Student: The target is antibiotic biosynthesis monooxygenase: MIKNTENNNGKVVVLFEVTPTAEGKVRYLELAAQLKLLLSDAKGFIRSERFSSLNEEGKLLSLNVWENEEAVEKWRNELHHRTSQSEGRERLFENYRITVASVIREYDDSNRNEAPADSNEYFHNKQADDRP

The starting minibinder is: MSEAFRKAREAVRELRRKGGDATADDLMYAFDLITDARAAFNPDDPEDKRELKRAYEKAARSVITSNFVDDLERFLSLVKRLQ

A model of the two together, with the target as the first chain:
């Protein structure tokens, strides 16, 4: 059970790594658009972003952030089903991986309130300056 | 105007500028941002909700067709009008 408004915990990230075939690139775009259609009714979607791999030409990563596990459940299940269908008729993907992860903490260069304690240990007593 | 809306608008302008030179990656990026813009905007009027949903769904269905950029622009215009 997750309370994302009080402690900002409980966010879920879905990572979709995929290498479409050359012939599959357009169908991958259609798949991505169909999955995005599911977001039109989804509460708790926060953001998404797509990246290209520097190490593997043609490999893409889709980062999808959600307020909690309940919010992402329907979308994640549909991602799994549609990806499996494409694989079953396959020429669309060379490979793929789906990772679903809970966000333990989140911080950036300006907001470090949730920086992991072990991360702070590498600064060896610089100070626990901005917080617990 | 949300930051999500502003980013989506810029991406769609880039698609229009590129025309036939737009790649599948460009199309995917713009649609990802349109989706973010929709998620950031939630009108109260049921008719407005229905029209917004229809515009978004039409864009999603047209993503590989020559109508895509027109549909994205129509979606953004709708969001702007309903704010």
């Amino acid at each position: 059970m997750i309370k994302n408004t009080e402690n900002n915990n409980g966010k879920v990230v879905v990572l979709f790594e995929v290498t479409p075939t050359a012939e599959g690139k357009v169908r991958y775009l259609e798949l991505a658009a169909q999955l995005k259609l599911l977001l039109s009714d989804a509460k708790g979607f926060i953001r998404s972003e797509r990246f290209s791999s520097l190490n593997e030409e043609g490999k893409l990563l889709s980062l999808n952030v959600w307020e909690n596990e309940e919010a992402v459940e329907k979308w994640r299940n549909e991602l799994h089903h549609r990806t499996s269908q494409s694989e079953g008729r396959e020429r669309l993907f060379e490979n793929y991986r789906i990772t679903v992860a809970s966000v333990i903490r989140e911080y950036d260069d300006s907001n470090r309130n949730e920086a992991p304690a072990d991360s702070n240990e590498y600064f060896h007593n610089k100070q626990a300056d901005d917080r617990p | 105007m949300s930051e999500a809306f502003r980013k989506a608008r810029e991406a769609v302008r880039e698609l229009r500028r590129k025309g036939g030179d737009a790649t599948a990656d460009d199309l995917m990026y713009a649609f990802d941002l349109i989706t973010d813009a929709r998620a950031a905007f939630n009108p109260d009027d049921p008719e407005d909700k229905r029209e917004l949903k229809r515009a978004y769904e039409k864009a999603a269905r047209s993503v590989i067709t020559s109508n895509f950029v027109d549909d994205l622009e129509r979606f953004l215009s709708l969001v702007k009008r309903l704010q």

Tutor: All structures and effects here come from computation, not from experiment.

Student: In binder helix 2, Ala24 grazes target Lys25 and Leu29, while Arg38 hydrogen-bonds to target Ser40. Will the target be bound less tightly after A24K+R38T?

Tutor: Yes, less tightly, the predictions say, and no reliable pose emerges. Lysine may repel target Lys25, and threonine may fall short of Ser40.

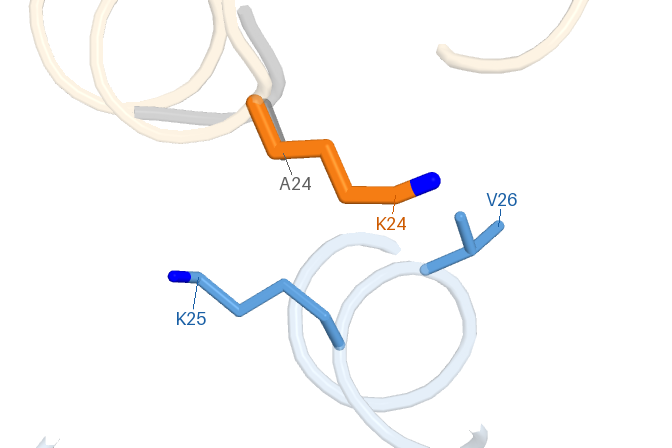
A24K on the parent's pose near target Lys25 and Val26, with the old side chain gray, the new orange and target residues blue. Only one of the repeated predictions is pictured each time, with dashes for its possible hydrogen bonds; the description keeps to bonds found in a majority of the models.

Student: Binder Ala39, beside Arg38, rests against target Phe45. R38Y+A39R would impair recognition. True?

Tutor: Not true; predicted recognition improves greatly, making this the parent sequence. Tyr38 lies against target Ser40 and hydrogen-bonds to Asp41. Arg39 keeps the Phe45 contact and hydrogen-bonds to the target backbone at Ser40, Phe45 and Ile46. Either added anchor could explain the gain.

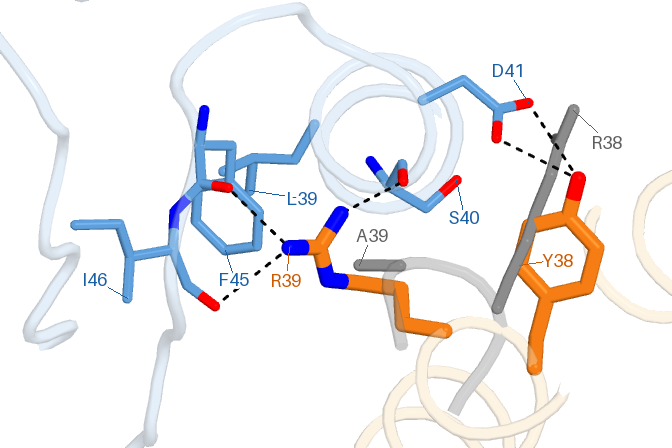
R38Y+A39R with target Ser40, Asp41, Phe45 and Ile46.

Student: In helix 2, Asp32 forms salt bridges with target Lys36 and Arg50, and Asp36 brushes target Ser48. Does D32Q+D36E weaken or strengthen binding?

Tutor: It sharply weakens predicted binding, leaving the pose uncertain. Removing a negative charge between two positive target residues is a plausible cause.

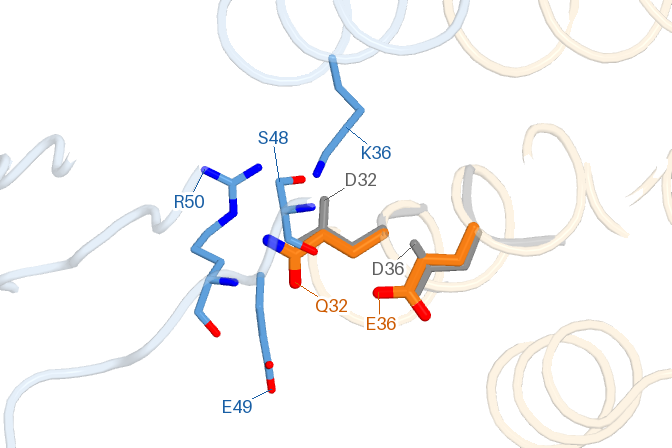
D32Q+D36E on the parent's pose, near target Lys36, Ser48 and Arg50.

Student: Met28 in helix 2 contacts target Leu29 and Arg50, Arg39 holds the target backbone, and Glu57 in helix 3 touches target Leu37. Will M28V+R39W+E57L loosen binding?

Tutor: Yes, considerably, in a prediction with no dependable pose. Valine shortens the reach and tryptophan may be too bulky, but their effects cannot be separated.

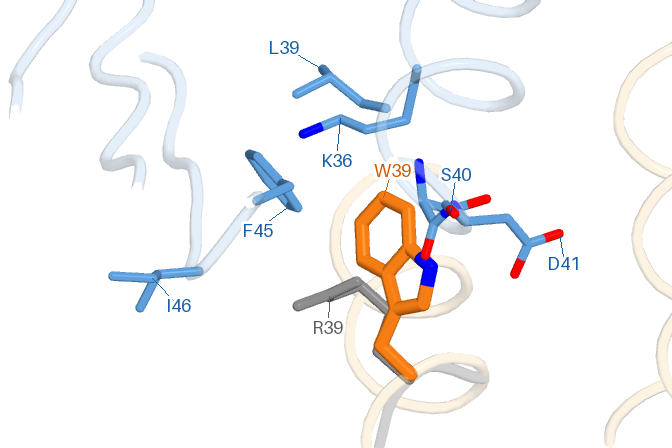
R39W on the parent's pose, near target Ser40, Phe45 and Ile46.

Student: Phe31 in helix 2 meets target Ala33 and Lys36, Lys53 in helix 3 pairs with target Asp41, and loop residue Ile64 covers target Val26, Leu29 and Glu30. F31E+K53R+I64L would impair recognition. True?

Tutor: True, predicted recognition suffers badly, with no convincing placement. Putting a charge where an aromatic ring packed is probably costly.

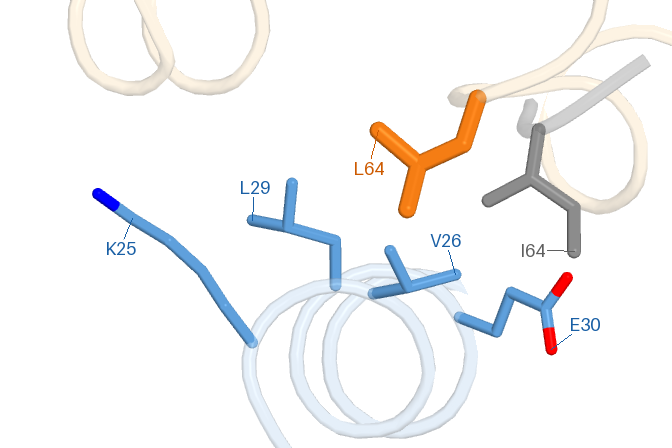
I64L with target Val26, Leu29 and Glu30.

Student: What about M28Y+D36V, replacing the methionine against target Leu29 and the aspartate near target Ser48: weaker or stronger?

Tutor: Much weaker, by prediction, and the pose is unresolved. A rigid ring may not fit where flexible methionine does, and valine removes an acid from a face meeting positive target residues.

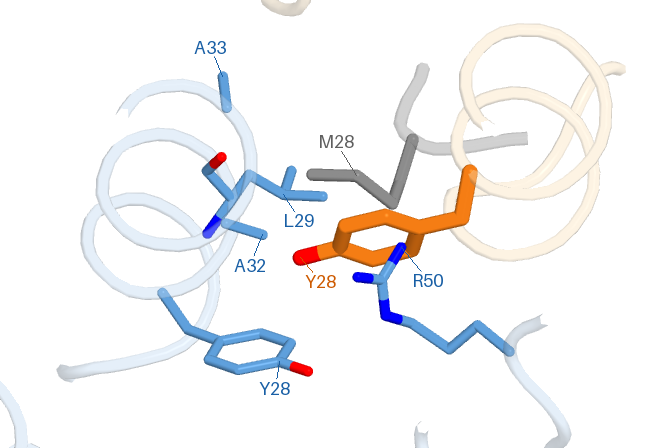
M28Y with target Tyr28, Leu29, Ala32, Ala33 and Arg50.

Student: Asp25 in helix 2 only skims target Leu60, and Glu57 touches target Leu37. Will binding be less tight after D25F+E57R?

Tutor: No, about equally tight in the model, so the parent sequence stays. Both replacements keep those contacts, suggesting that neither position depends on its negative charge.

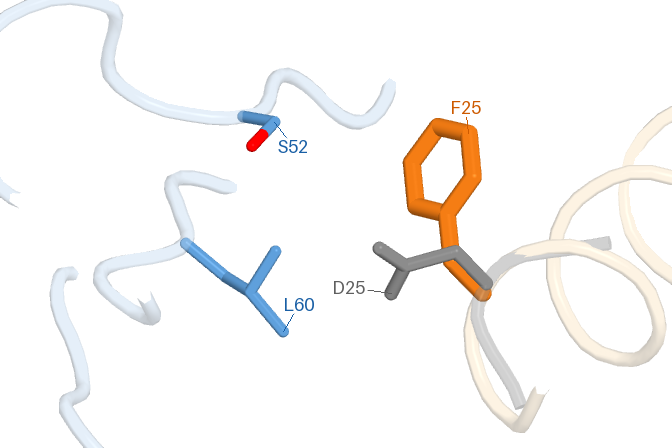
D25F with target Ser52 and Leu60.

Student: Phe31 meets target Ala33 and Lys36, Tyr56 in helix 3 meets target Leu37 and Ser40, and Ile64 sits by target Val26. F31Y+Y56A+I64V would impair recognition. True?

Tutor: Not true; predicted recognition improves, and this becomes the parent sequence. Tyr31 keeps target Ala33, Ala56 keeps Leu37, and Val64 keeps all of isoleucine's partners. Binder Thr35 gains a hydrogen bond to target Lys36, though some packing elsewhere disappears. Smaller side chains may let the helices settle differently.

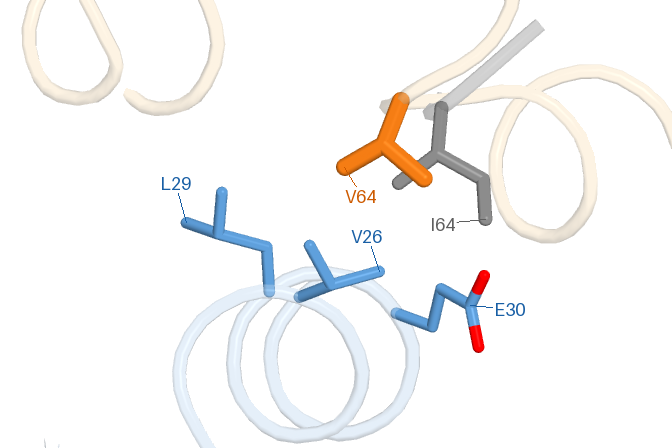
I64V with target Val26, Leu29 and Glu30.

Student: Lys53 pairs with target Asp41, and Val64 touches target Val26, Leu29 and Glu30. Does K53R+V64A weaken or strengthen binding?

Tutor: Neither; predicted binding is steady, and the variant is not kept. Arg53 preserves the salt bridge and adds contact with target Leu37, perhaps offsetting how little Ala64 touches.

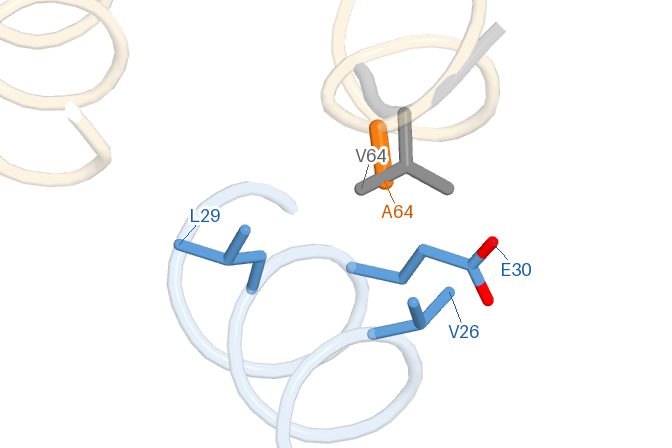
V64A with target Val26, Leu29 and Glu30.

Student: Take those same two positions plus Tyr31, which lies on target Ala33. Will the target be held less tightly after Y31F+K53L+V64P?

Tutor: Yes, far less tightly in the prediction. Phe31 still touches target Ala33, but Leu53 trades the salt bridge for contact with Leu37, and Pro64 retains only Val26. The lost charge pair may matter, and proline could distort the binder's loop.

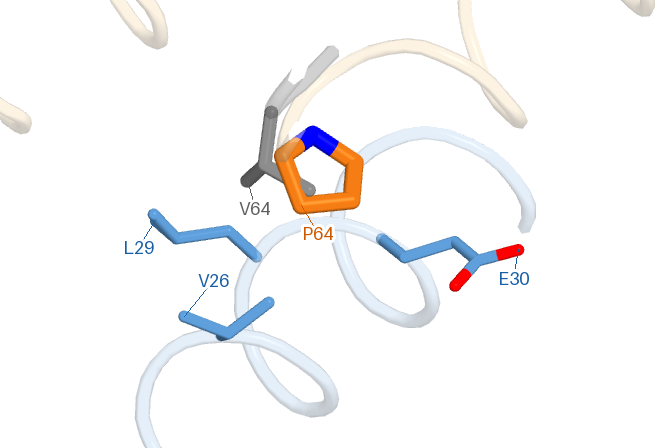
V64P with target Val26, Leu29 and Glu30.

Student: Ala60 in helix 3 faces target Ala33 and Gln34, and Val63 in the loop contacts target Leu29 and Glu30. A60I+V63A would impair recognition. True?

Tutor: True, and the predicted loss is large. Ile60 keeps only target Ala33, Ala63 makes no lasting contact, and binder Val64 slips off target Val26 and Leu29. Branched isoleucine may push the loop away just as alanine weakens its grip.

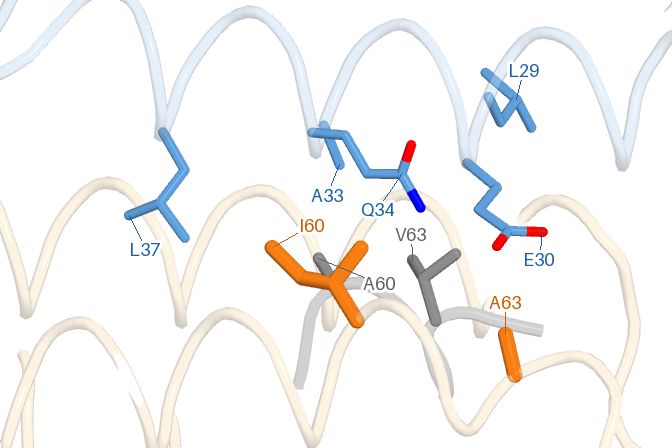
A60I+V63A with target Leu29, Glu30, Ala33 and Gln34.

Student: Tyr38 spans target Leu37, Ser40 and Asp41, Glu57 touches target Leu37, and Val63 touches target Leu29 and Glu30. Does Y38H+E57I+V63Q weaken or strengthen binding?

Tutor: It greatly weakens modelled binding, and no trustworthy pose remains. Histidine may not reach target Asp41, while polar glutamine may suit Leu29 poorly.

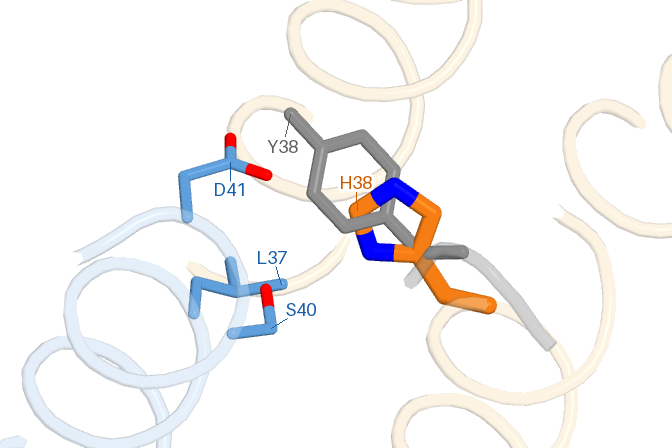
Y38H with target Leu37, Ser40 and Asp41.

Student: Arg39 bonds to the target backbone at Phe45 and Ile46, Lys53 pairs with target Asp41, and Ala60 faces target Ala33 and Gln34. Will R39M+K53R+A60E loosen binding?

Tutor: No, predicted binding is about as tight, so the parent sequence stands. Met39 loses the hydrogen bonds but still lies against target Ser40 and Phe45, while Arg53 and Glu60 keep their predecessors' partners. Packing at binder position 39 may therefore suffice, although the other mutations could be compensating.

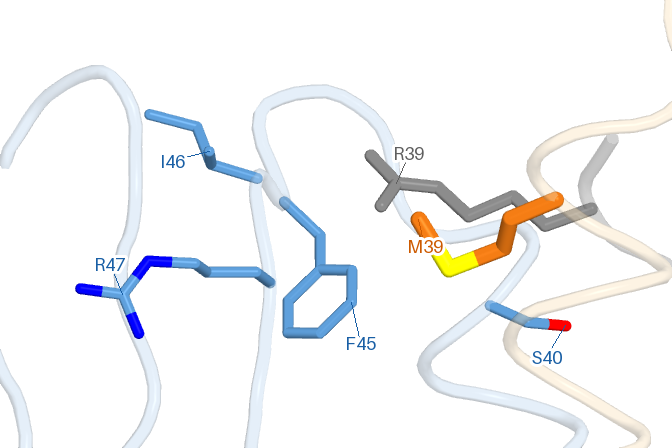
R39M with target Ser40, Phe45, Ile46 and Arg47.

Student: In helix 2, Ala24 now rests on target Leu29, and Thr35 hydrogen-bonds to target Lys36 and touches Leu37. A24D+T35A would impair recognition. True?

Tutor: Not true; recognition is predicted to improve, giving a new parent sequence. Asp24 adds a salt bridge to target Lys25. Ala35 gives up the Lys36 hydrogen bond but makes one from its backbone to target Ser40, and binder Asp36 pairs with target Lys36. Better charge matching and a closer approach may both help.

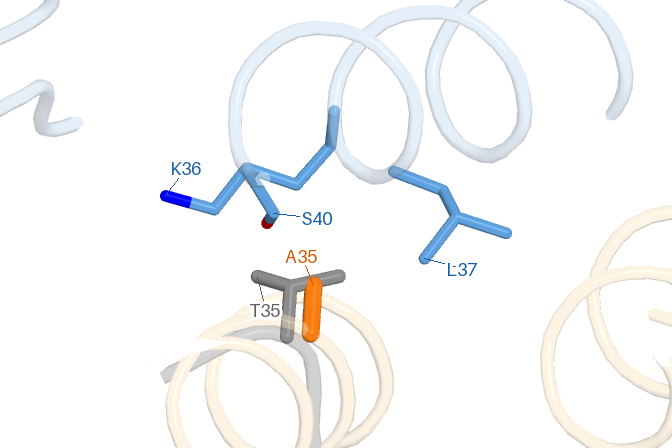
T35A with target Lys36, Leu37 and Ser40.

Student: Tyr31 lies on target Ala33, and Arg39 reaches target Ser40, Phe45 and Ile46. Does Y31F+R39V weaken or strengthen binding?

Tutor: It markedly weakens predicted binding. Phe31 adds contacts with target Lys36 and Leu37, but Val39 touches only Ser40, and binder Tyr38 loses target Asp41. Short, branched valine seems to miss Phe45, although the lost tyrosine hydroxyl may also count.

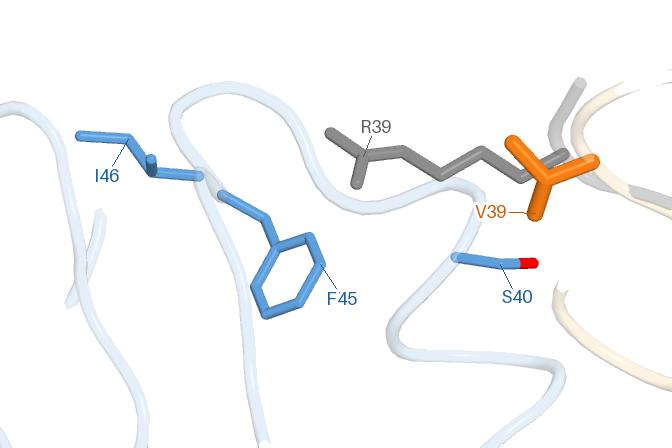
R39V with target Ser40, Phe45 and Ile46.

Student: Tyr38 and Lys53 both engage target Asp41, through a hydrogen bond and a salt bridge. Will binding be less tight after Y38K+K53Q?

Tutor: Yes, much less tight by prediction, with no credible pose. Lysine at 38 apparently cannot make up for losing both the ring and the charge at 53.

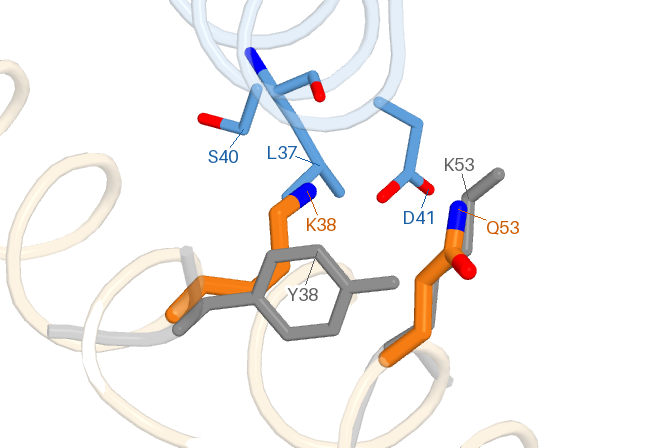
Y38K+K53Q on the parent's pose, near target Leu37, Ser40 and Asp41.

Student: Which design is best overall, and what does this target want?

Tutor: The best, predicted to bind far better than the start and with a confident pose, carries A24D+F31Y+T35A+R38Y+A39R+Y56A+I64V: MSEAFRKAREAVRELRRKGGDATDDDLMYAYDLIADAYRAFNPDDPEDKRELKRAAEKAARSVVTSNFVDDLERFLSLVKRLQ

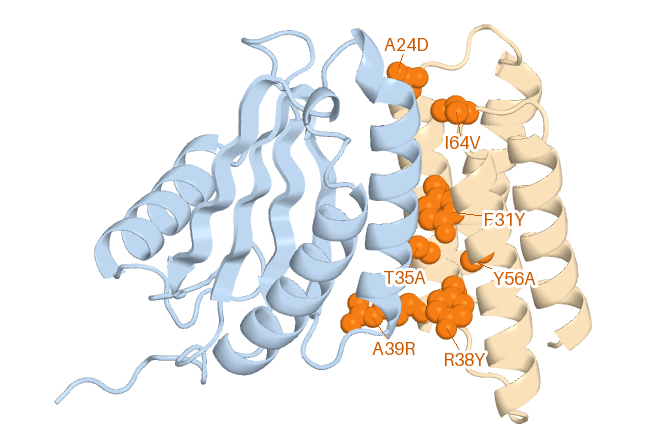
The final complex, with the target pale blue, the binder pale orange and side chains that differ from the start as orange spheres.

Tutor: Since the mutations came in groups, individual roles remain inferences. The predictions favor acids at binder positions 24, 32 and 36, facing target Lys25, Arg50 and Lys36. Around target Asp41, they favor binder Tyr38 and either lysine or arginine at 53. At binder position 39, long, flexible arginine or methionine suits target Phe45.

Along the target helix from Val26 to Leu37, they favor packing by binder Met28, Tyr31, Val63 and Val64, with small alanines at 35 and 56. Binder positions 25 and 57 tolerate some change, as do 60 with glutamate and 64 with alanine.

They argue against lysine at binder position 24, a charge at 31, and neutral residues at 32 or 53. Replacing Met28, Tyr38 or Val63 also looks risky, as does placing tryptophan or valine at 39, isoleucine at 60 or proline at 64.